# Fitting a minibinder to a helical surface

Consider a long, helical surface where leucines and methionines lie among charged and polar side chains. It belongs to a trichohyalin-plectin-homology domain-containing protein from Caenorhabditis, and our 90-residue minibinder covers it with two helices joined by a loop.

Target: MEDHRKKQLQIEELQHDLLLQDAMTSQMEYLKGNTESQIEKHTAWHENELKRARFKREEKVNHAIWYAAELKQRLEIMERVQQKQKTEFEAIKEAGEIVFAENVNLERAIARKKDELRLAKRETEEINRKRIHVGY

Starting design: MSEVEKKIIKQKKLFKELEKEYQEAKKLHAKMMRELAAVKAAGVDSPKQEKASEEMGKKLKELAKLLGKIIKDLKELREITIEIIEELRS

Computed backbone of the complex, before any changes:
């Protein structure tokens, strides 16, 4: 009962992680597209913009600073998601180790019960053998 | 080793790769910030500003590649996470 409940809670946590992973993927795809757009603008600037006023160069630098700051924020969110998933992964591994240890203990208990039954059958057979010899 | 344990090991390995890719992105961001500061400091001097602009363009291309790799690894992580859920339900 507790193992089934722990398993279901793990599944629900992993399902939540899938939603976070999908959200992070969408954010990274958005950032990648923005980065590719910046590459195109930078290339055009390099080709045509050398003679432009300093303010227009500064506007492109300020846009790049803004994209760099946005990227830092998204990467920090991703780091938090990754750390949460790492913690959940370690919890799932620990739970699996507990279940494995319980299975080993059950196997040992079954083996001990089998030996107890085998020895009890020997005792019964020995008692029955003695009764036959003594009674007669 | 159980199928769930094999997939958890694979998931842990991918988390480690994503951490490495994130640290690389942080380093690249820091380099971009230094390049942008150099562009601002250069002012009207064409040769230094052109060099800093070229370095910034190079870093943007590296960042796009790295973001693409992060997206690929996140999609792979999603697939592994689904597989672990399937194994836990079976």
């Amino acid at each position: 009962m507790e193992d089934h409940r722990k398993k279901q809670l793990q599944i629900e946590e992993l399902q939540h992680d899938l939603l976070l992973q999908d959200a992070m993927t969408s954010q990274m795809e958005y950032l990648k597209g923005n980065t590719e757009s910046q590459i195109e603008k930078h290339t055009a600037w390099h080709e045509n913009e050398l003679k432009r006023a300093r303010f227009k160069r500064e506007e492109k630098v300020n846009h790049a600073i803004w994209y760099a700051a946005e990227l830092k924020q998204r990467l920090e969110i991703m780091e938090r998601v990754q750390q949460k998933q790492k913690t959940e992964f370690e919890a799932i591994k620990e739970a699996g180790e507990i279940v494995f240890a319980e299975n080993v203990n059950l196997e040992r208990a079954i083996a001990r019960k089998k030996d107890e039954l085998r020895l009890a059958k020997r005792e019964t057979e020995e008692i029955n053998r003695k009764r036959i010899h003594v009674g007669y | 080793m159980s199928e769930v344990e094999k997939k958890i090991i694979k998931q842990k390995k991918l988390f480690k790769e994503l951490e490495k890719e994130y640290q690389e992105a942080k380093k690249l961001h820091a380099k971009m910030m230094r390049e942008l500061a150099a562009v601002k400091a250069a002012g009207v001097d064409s040769p230094k500003q052109e060099k800093a602009s070229e370095e910034m363009g190079k870093k943007l291309k590296e960042l796009a590649k790295l973001l693409g790799k992060i997206i690929k690894d996140l999609k792979e992580l999603r697939e592994i996470t689904i597989e672990i859920i399937e194994e836990l339900r079976s």

All structures here are computed, as is every verdict on whether a mutation helps, hurts or leaves binding alone. Mutations are always in the binder, and each design is compared with the baseline, the best so far.

## 1. I70V and I82K

Together, these mutations rank better than the start and become the baseline. Both lie in helix 2 and keep their partners: V70 packs against target M28, and K82 against target L18. The binder shifts, bringing its Y22 onto M28 too. That extra packing may help, but we cannot credit either mutation alone.

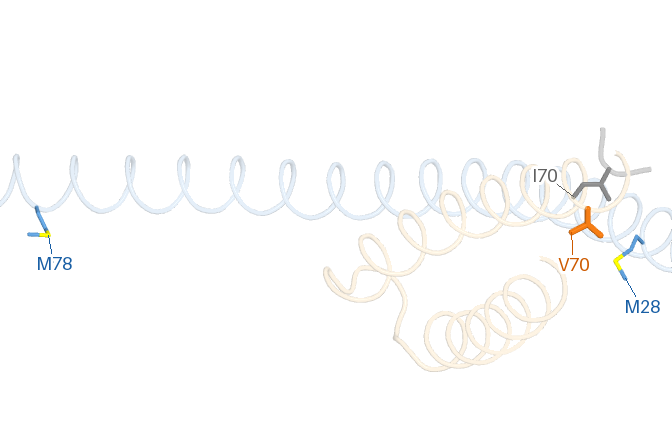
I70V beside target M28 and M78, with the old side chain gray, the new one orange and target residues blue. Only one of the repeated predictions is pictured each time, with dashes for its possible hydrogen bonds; only those that persist from model to model count as bonds in the text.

## 2. L88K

The predicted effect is negative. Near the end of helix 2, leucine rests on target Q10 and I11. In a shifted pose, lysine touches I11 and L14, hydrogen-bonds to Q10 and makes a backbone hydrogen bond to K7. These contacts offer no obvious reason for the decline.

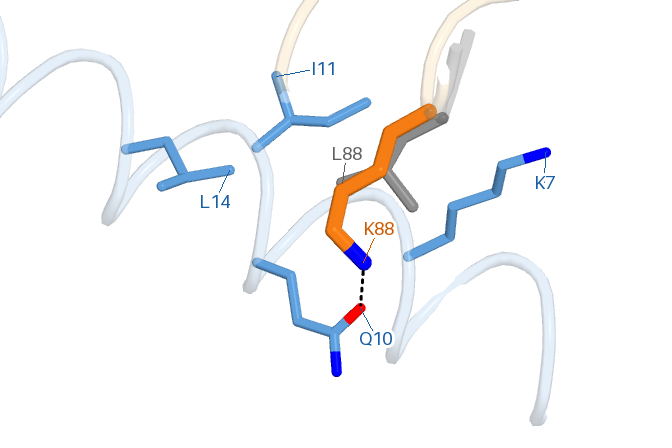
L88K with target K7, Q10, I11 and L14.

## 3. Y22R and L77D

This pair is less likely to bind, by the model. In helix 1, position 22 leaves target M28 for a salt bridge with E79. In helix 2, position 77 trades packing on target Q21 for hydrogen bonds to Q21 and Q85. The binder moves, and either new charge could be a poor substitute for the packing lost.

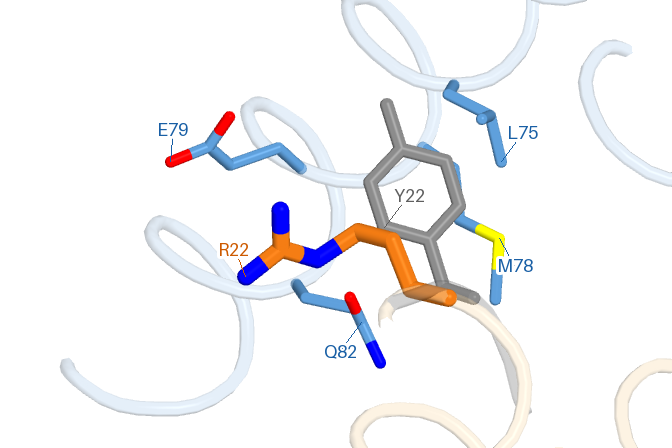
Y22R with target L75, M78, E79 and Q82, the old binder overlaid on the new pose.

## 4. K82E

Reversing this charge leaves the ranking about the same, so K82 stays. Although the pose shifts, glutamate leans on target L18 as lysine does. The contact probably uses the carbon stem that both share.

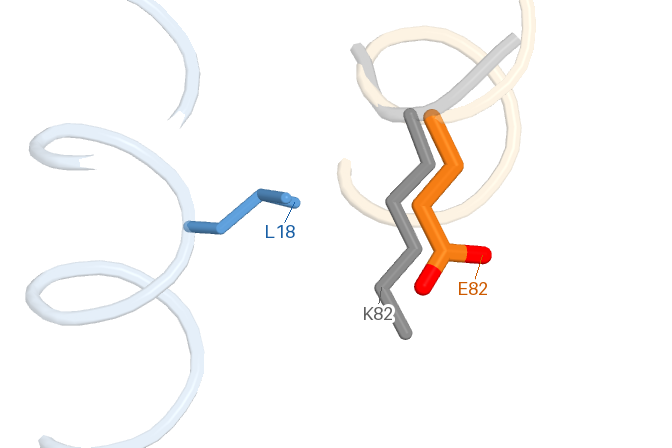
K82E beside target L18, the old binder overlaid on the new pose.

## 5. S53K and K61Y

With these helix 2 mutations, the design ranks worse. K53 keeps serine's backbone hydrogen bond to target H42 and its packing on W45, but loses the side-chain bonds to H42 and H46. Y61 packs on target I39, which lysine only grazes. The shifted pose also brings binder D45 and E50 near target E49, a possible source of repulsion. The two mutations' effects cannot be separated.

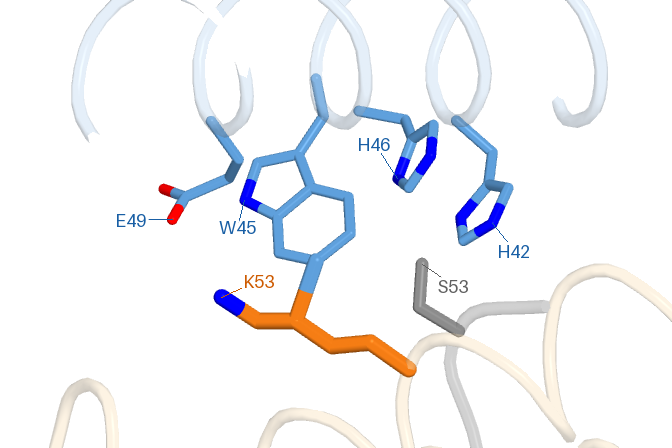
S53K among target H42, W45, H46 and E49.

## 6. Q11F and Q49S

Here the predicted effect is strongly negative. In helix 1, position 11 goes from brushing target L14 to packing on distant F89. In helix 2, position 49 gives up target W45 and scarcely reaches R57. Binder L77 and L88 also lose contacts, so the pair seems to unsettle the whole arrangement.

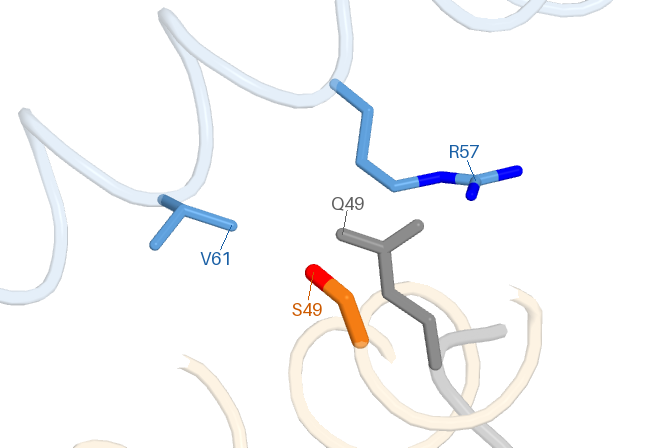
Q49S near target R57 and V61, the old binder overlaid on the new pose.

## 7. L88G

By the model, this design is far less likely to bind. Leucine covers target Q10 and I11; with glycine, the complex cannot be placed reliably, so we have no new contacts to read. Glycine offers no side chain and tends to destabilize helices, and either could matter.

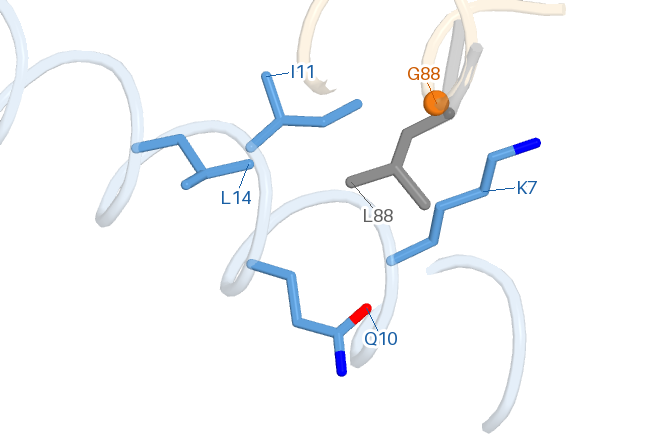
L88G with target K7, Q10, I11 and L14.

## 8. S53N

The predicted effect is neutral, and we keep serine. In a shifted pose, asparagine retains the backbone bond to target H42 and packs against H42, W45 and H46. Serine's side-chain hydrogen bonds therefore look replaceable, so their loss alone may not explain design 5.

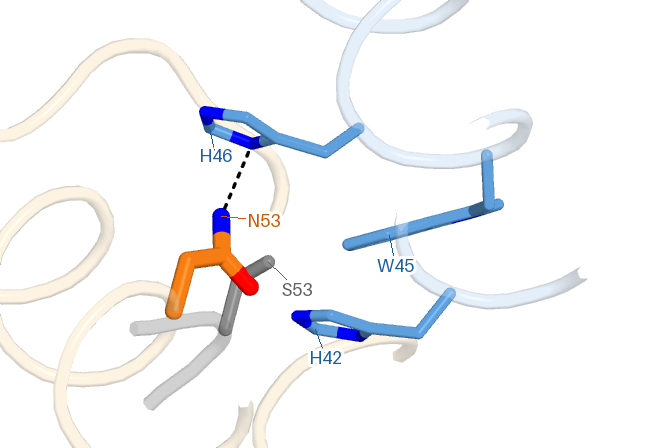
S53N with target H42, W45 and H46.

## 9. L60S

This helix 2 mutation ranks worse. Leucine spans target Q38, I39 and H42, whereas serine reaches only I39 and the binder shifts. A small polar group probably leaves too much of this patch uncovered.

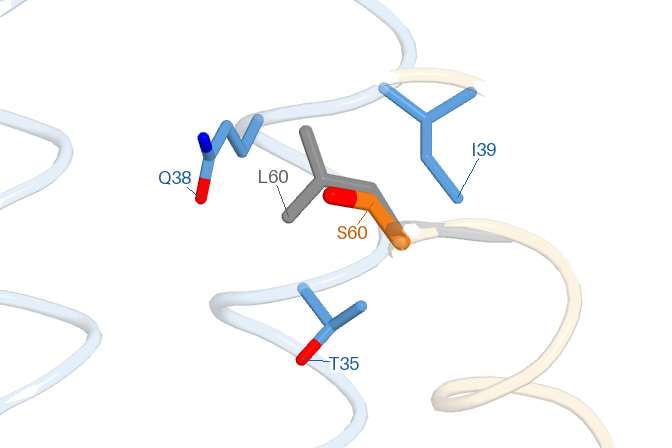
L60S near target T35, Q38 and I39, the old binder overlaid on the new pose.

## 10. A38E

The model finds this design more likely to bind, and it becomes the baseline. Neither alanine nor glutamate at this helix 1 position makes steady contact with the target. Elsewhere, binder K26, M33 and L36 gain packing on target M28, Q38 and H42, respectively. The benefit may be indirect, through how helix 1 settles.

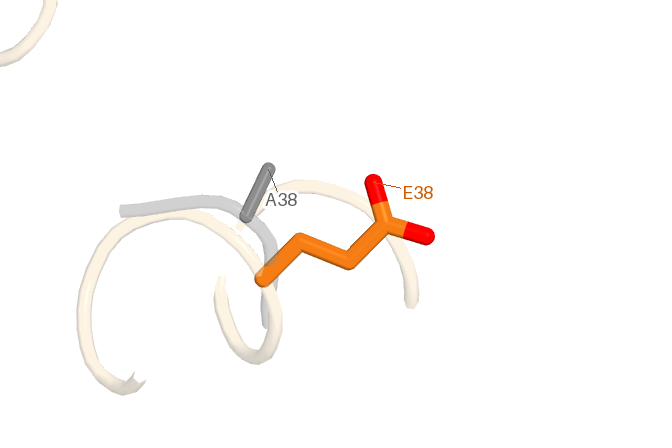
A38E, the old binder overlaid on the new pose, with no target residue close enough to draw.

## 11. A64E

The predicted effect is positive, and we carry E64 forward. From helix 2, alanine hardly reaches target K32, T35 and I39. Glutamate packs against K32, E36 and I39 and forms a salt bridge with K32. Its longer reach apparently outweighs any repulsion from the negative E36.

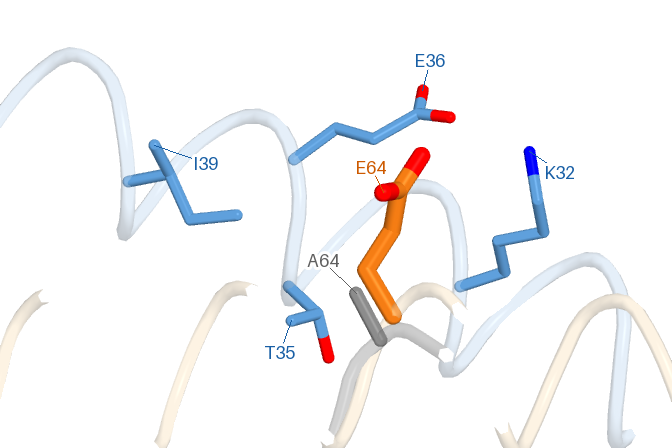
A64E among target K32, T35, E36 and I39.

## 12. H29N

This design ranks far worse. In helix 1, histidine packs on target L31 and hydrogen-bonds to N34. Asparagine instead touches A68 and bonds to its backbone, while binder I8 and Q11 move from target Q10 and D17 to K93 and F89. Histidine's ring, offering both packing and hydrogen bonding, may hold helix 1 in place.

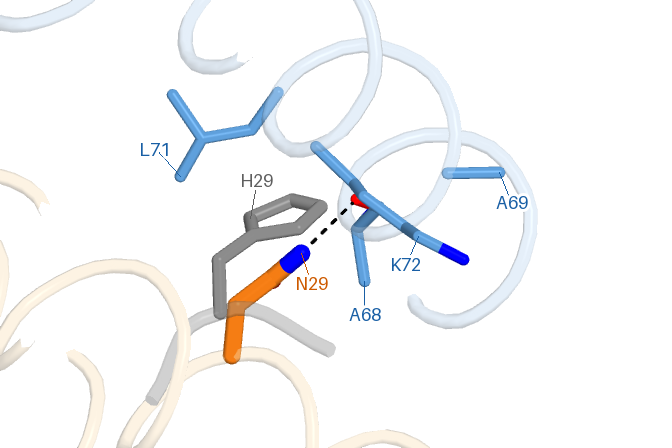
H29N with target A68, A69, L71 and K72, the old binder overlaid on the new pose.

## 13. E50D

By the model, binding is about as likely as before, so E50 stays. Early in helix 2, the shorter acid exchanges packing on target L50 for a hydrogen bond to H46, apparently an even trade.

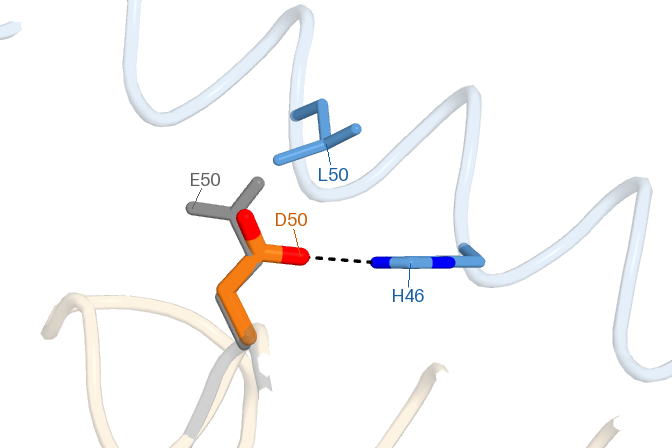
E50D with target H46 and L50.

## 14. K12R

The ranking holds roughly steady, and the baseline stands. Arginine loses lysine's packing on target E13 but preserves the salt bridges from helix 1 to E13 and D17. Either positive side chain seems to suit this acidic pair.

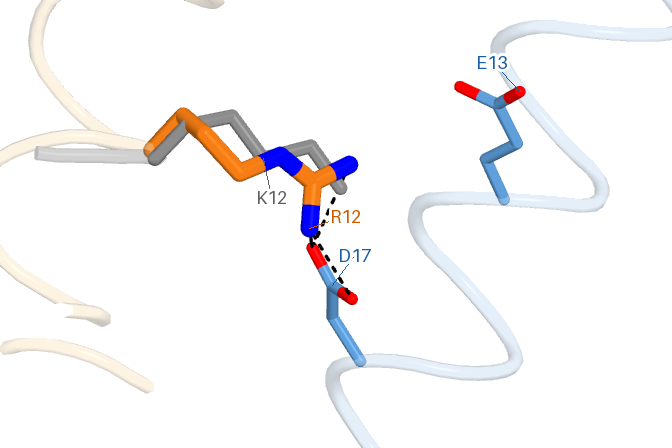
K12R with target E13 and D17.

## 15. L67V

We see essentially no predicted effect and retain leucine. Valine in helix 2 still packs on target M28 and K32 but misses L31. Binder E64 also loses its packing and salt bridge with K32, which cautions against crediting that bridge alone for design 11.

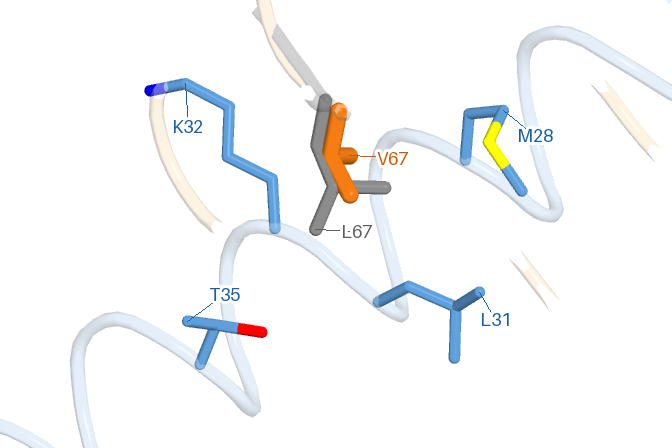
L67V with target M28, L31, K32 and T35.

## 16. V70M

Methionine makes the design much less likely to bind, by the model. Valine sits against target M28, while methionine merely skims M78. The pose shifts, and binder E5, I8 and Q11 lose their partners. With isoleucine also reaching M28 in the starting design, this site seems to prefer a compact, branched side chain.

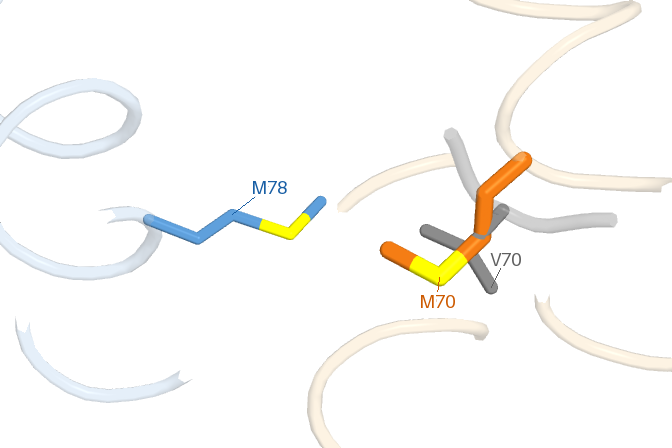
V70M near target M78, the old binder overlaid on the new pose.

## 17. L77Q

This design ranks about level with the baseline, which we keep. Glutamine packs on target Q21 just as leucine does, although binder K12 loses its packing on E13 and its bridge to D17. An uncharged polar side chain appears acceptable here.

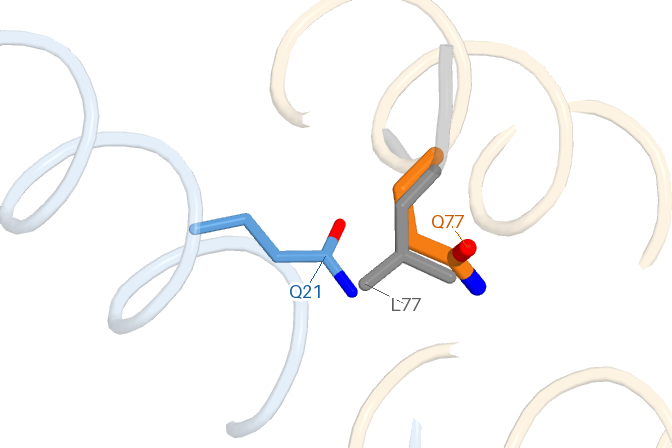
L77Q beside target Q21.

## 18. L88R

The predicted effect is negligible, so L88 remains. Arginine keeps the packing on target I11, hydrogen-bonds to Q10, and adds packing and a backbone bond to K7. Positive charge alone thus cannot account for the drop with lysine, and their similar contacts leave the difference unexplained.

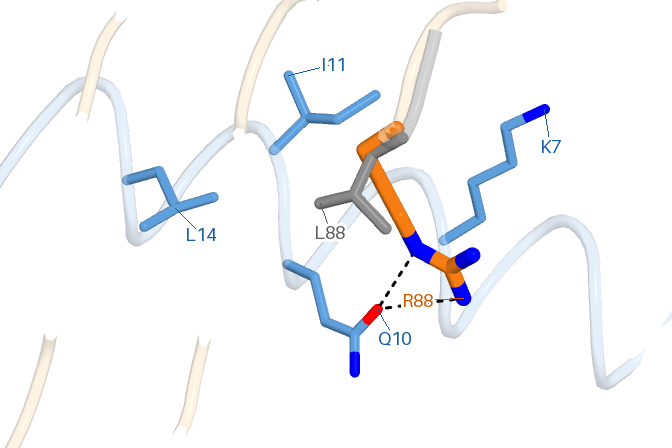
L88R with target K7, Q10, I11 and L14.

## 19. V44P

Proline ranks much the same as valine and is not carried forward. This loop position keeps its contact with target E49 and loses W45. A loop can often accommodate proline's rigid backbone, which may explain the tolerance.

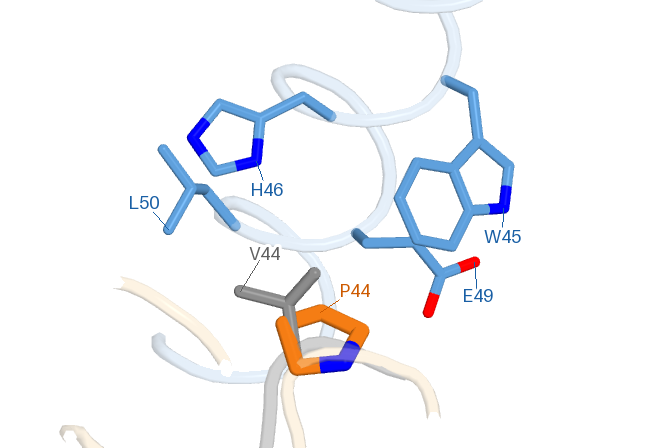
V44P near target W45, H46, E49 and L50.

## What this target wants from a binder

The best design overall is design 11, carrying A38E, A64E, I70V and I82K. It ranks far better than the start, with a confidently predicted interface.

Final design: MSEVEKKIIKQKKLFKELEKEYQEAKKLHAKMMRELAEVKAAGVDSPKQEKASEEMGKKLKELEKLLGKVIKDLKELREITKEIIEELRS

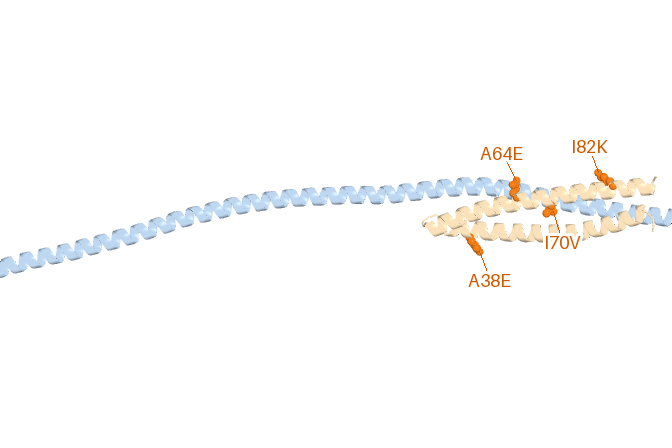
The final complex, target pale blue and binder pale orange, with side chains that differ from the start as orange spheres.

The predictions favor two helices along the target from K6 to A53, with helix 1 drawn away from its starting partners farther down the chain. Binder Y22, L67, V70 and I71 gather around target M28, while L60 covers I39 and H42, and I85 and L88 cover the stretch from Q10 to L18. Keep a compact, branched side chain at 70, hydrophobic bulk at 60, leucine or arginine at 88, and histidine at 29 facing target L31 and N34.

Around that packing, the modelled complex pairs binder K12 with target E13 and D17, K75 with E29, and R78 with D22, though only the first was probed. Glutamate is favored at 64, beside target K32, and at 38, away from the interface. Positions 12, 44, 50, 53, 67, 77 and 82 each tolerate the single substitution tried.

The predictions argue most strongly against asparagine at 29, methionine at 70, glycine at 88 and Q11F with Q49S. They also disfavor serine at 60, lysine at 88, Y22R with L77D, and S53K with K61Y. Wherever these designs yield a reliable pose, it has shifted, so judge each new contact by what happens along the rest of the interface.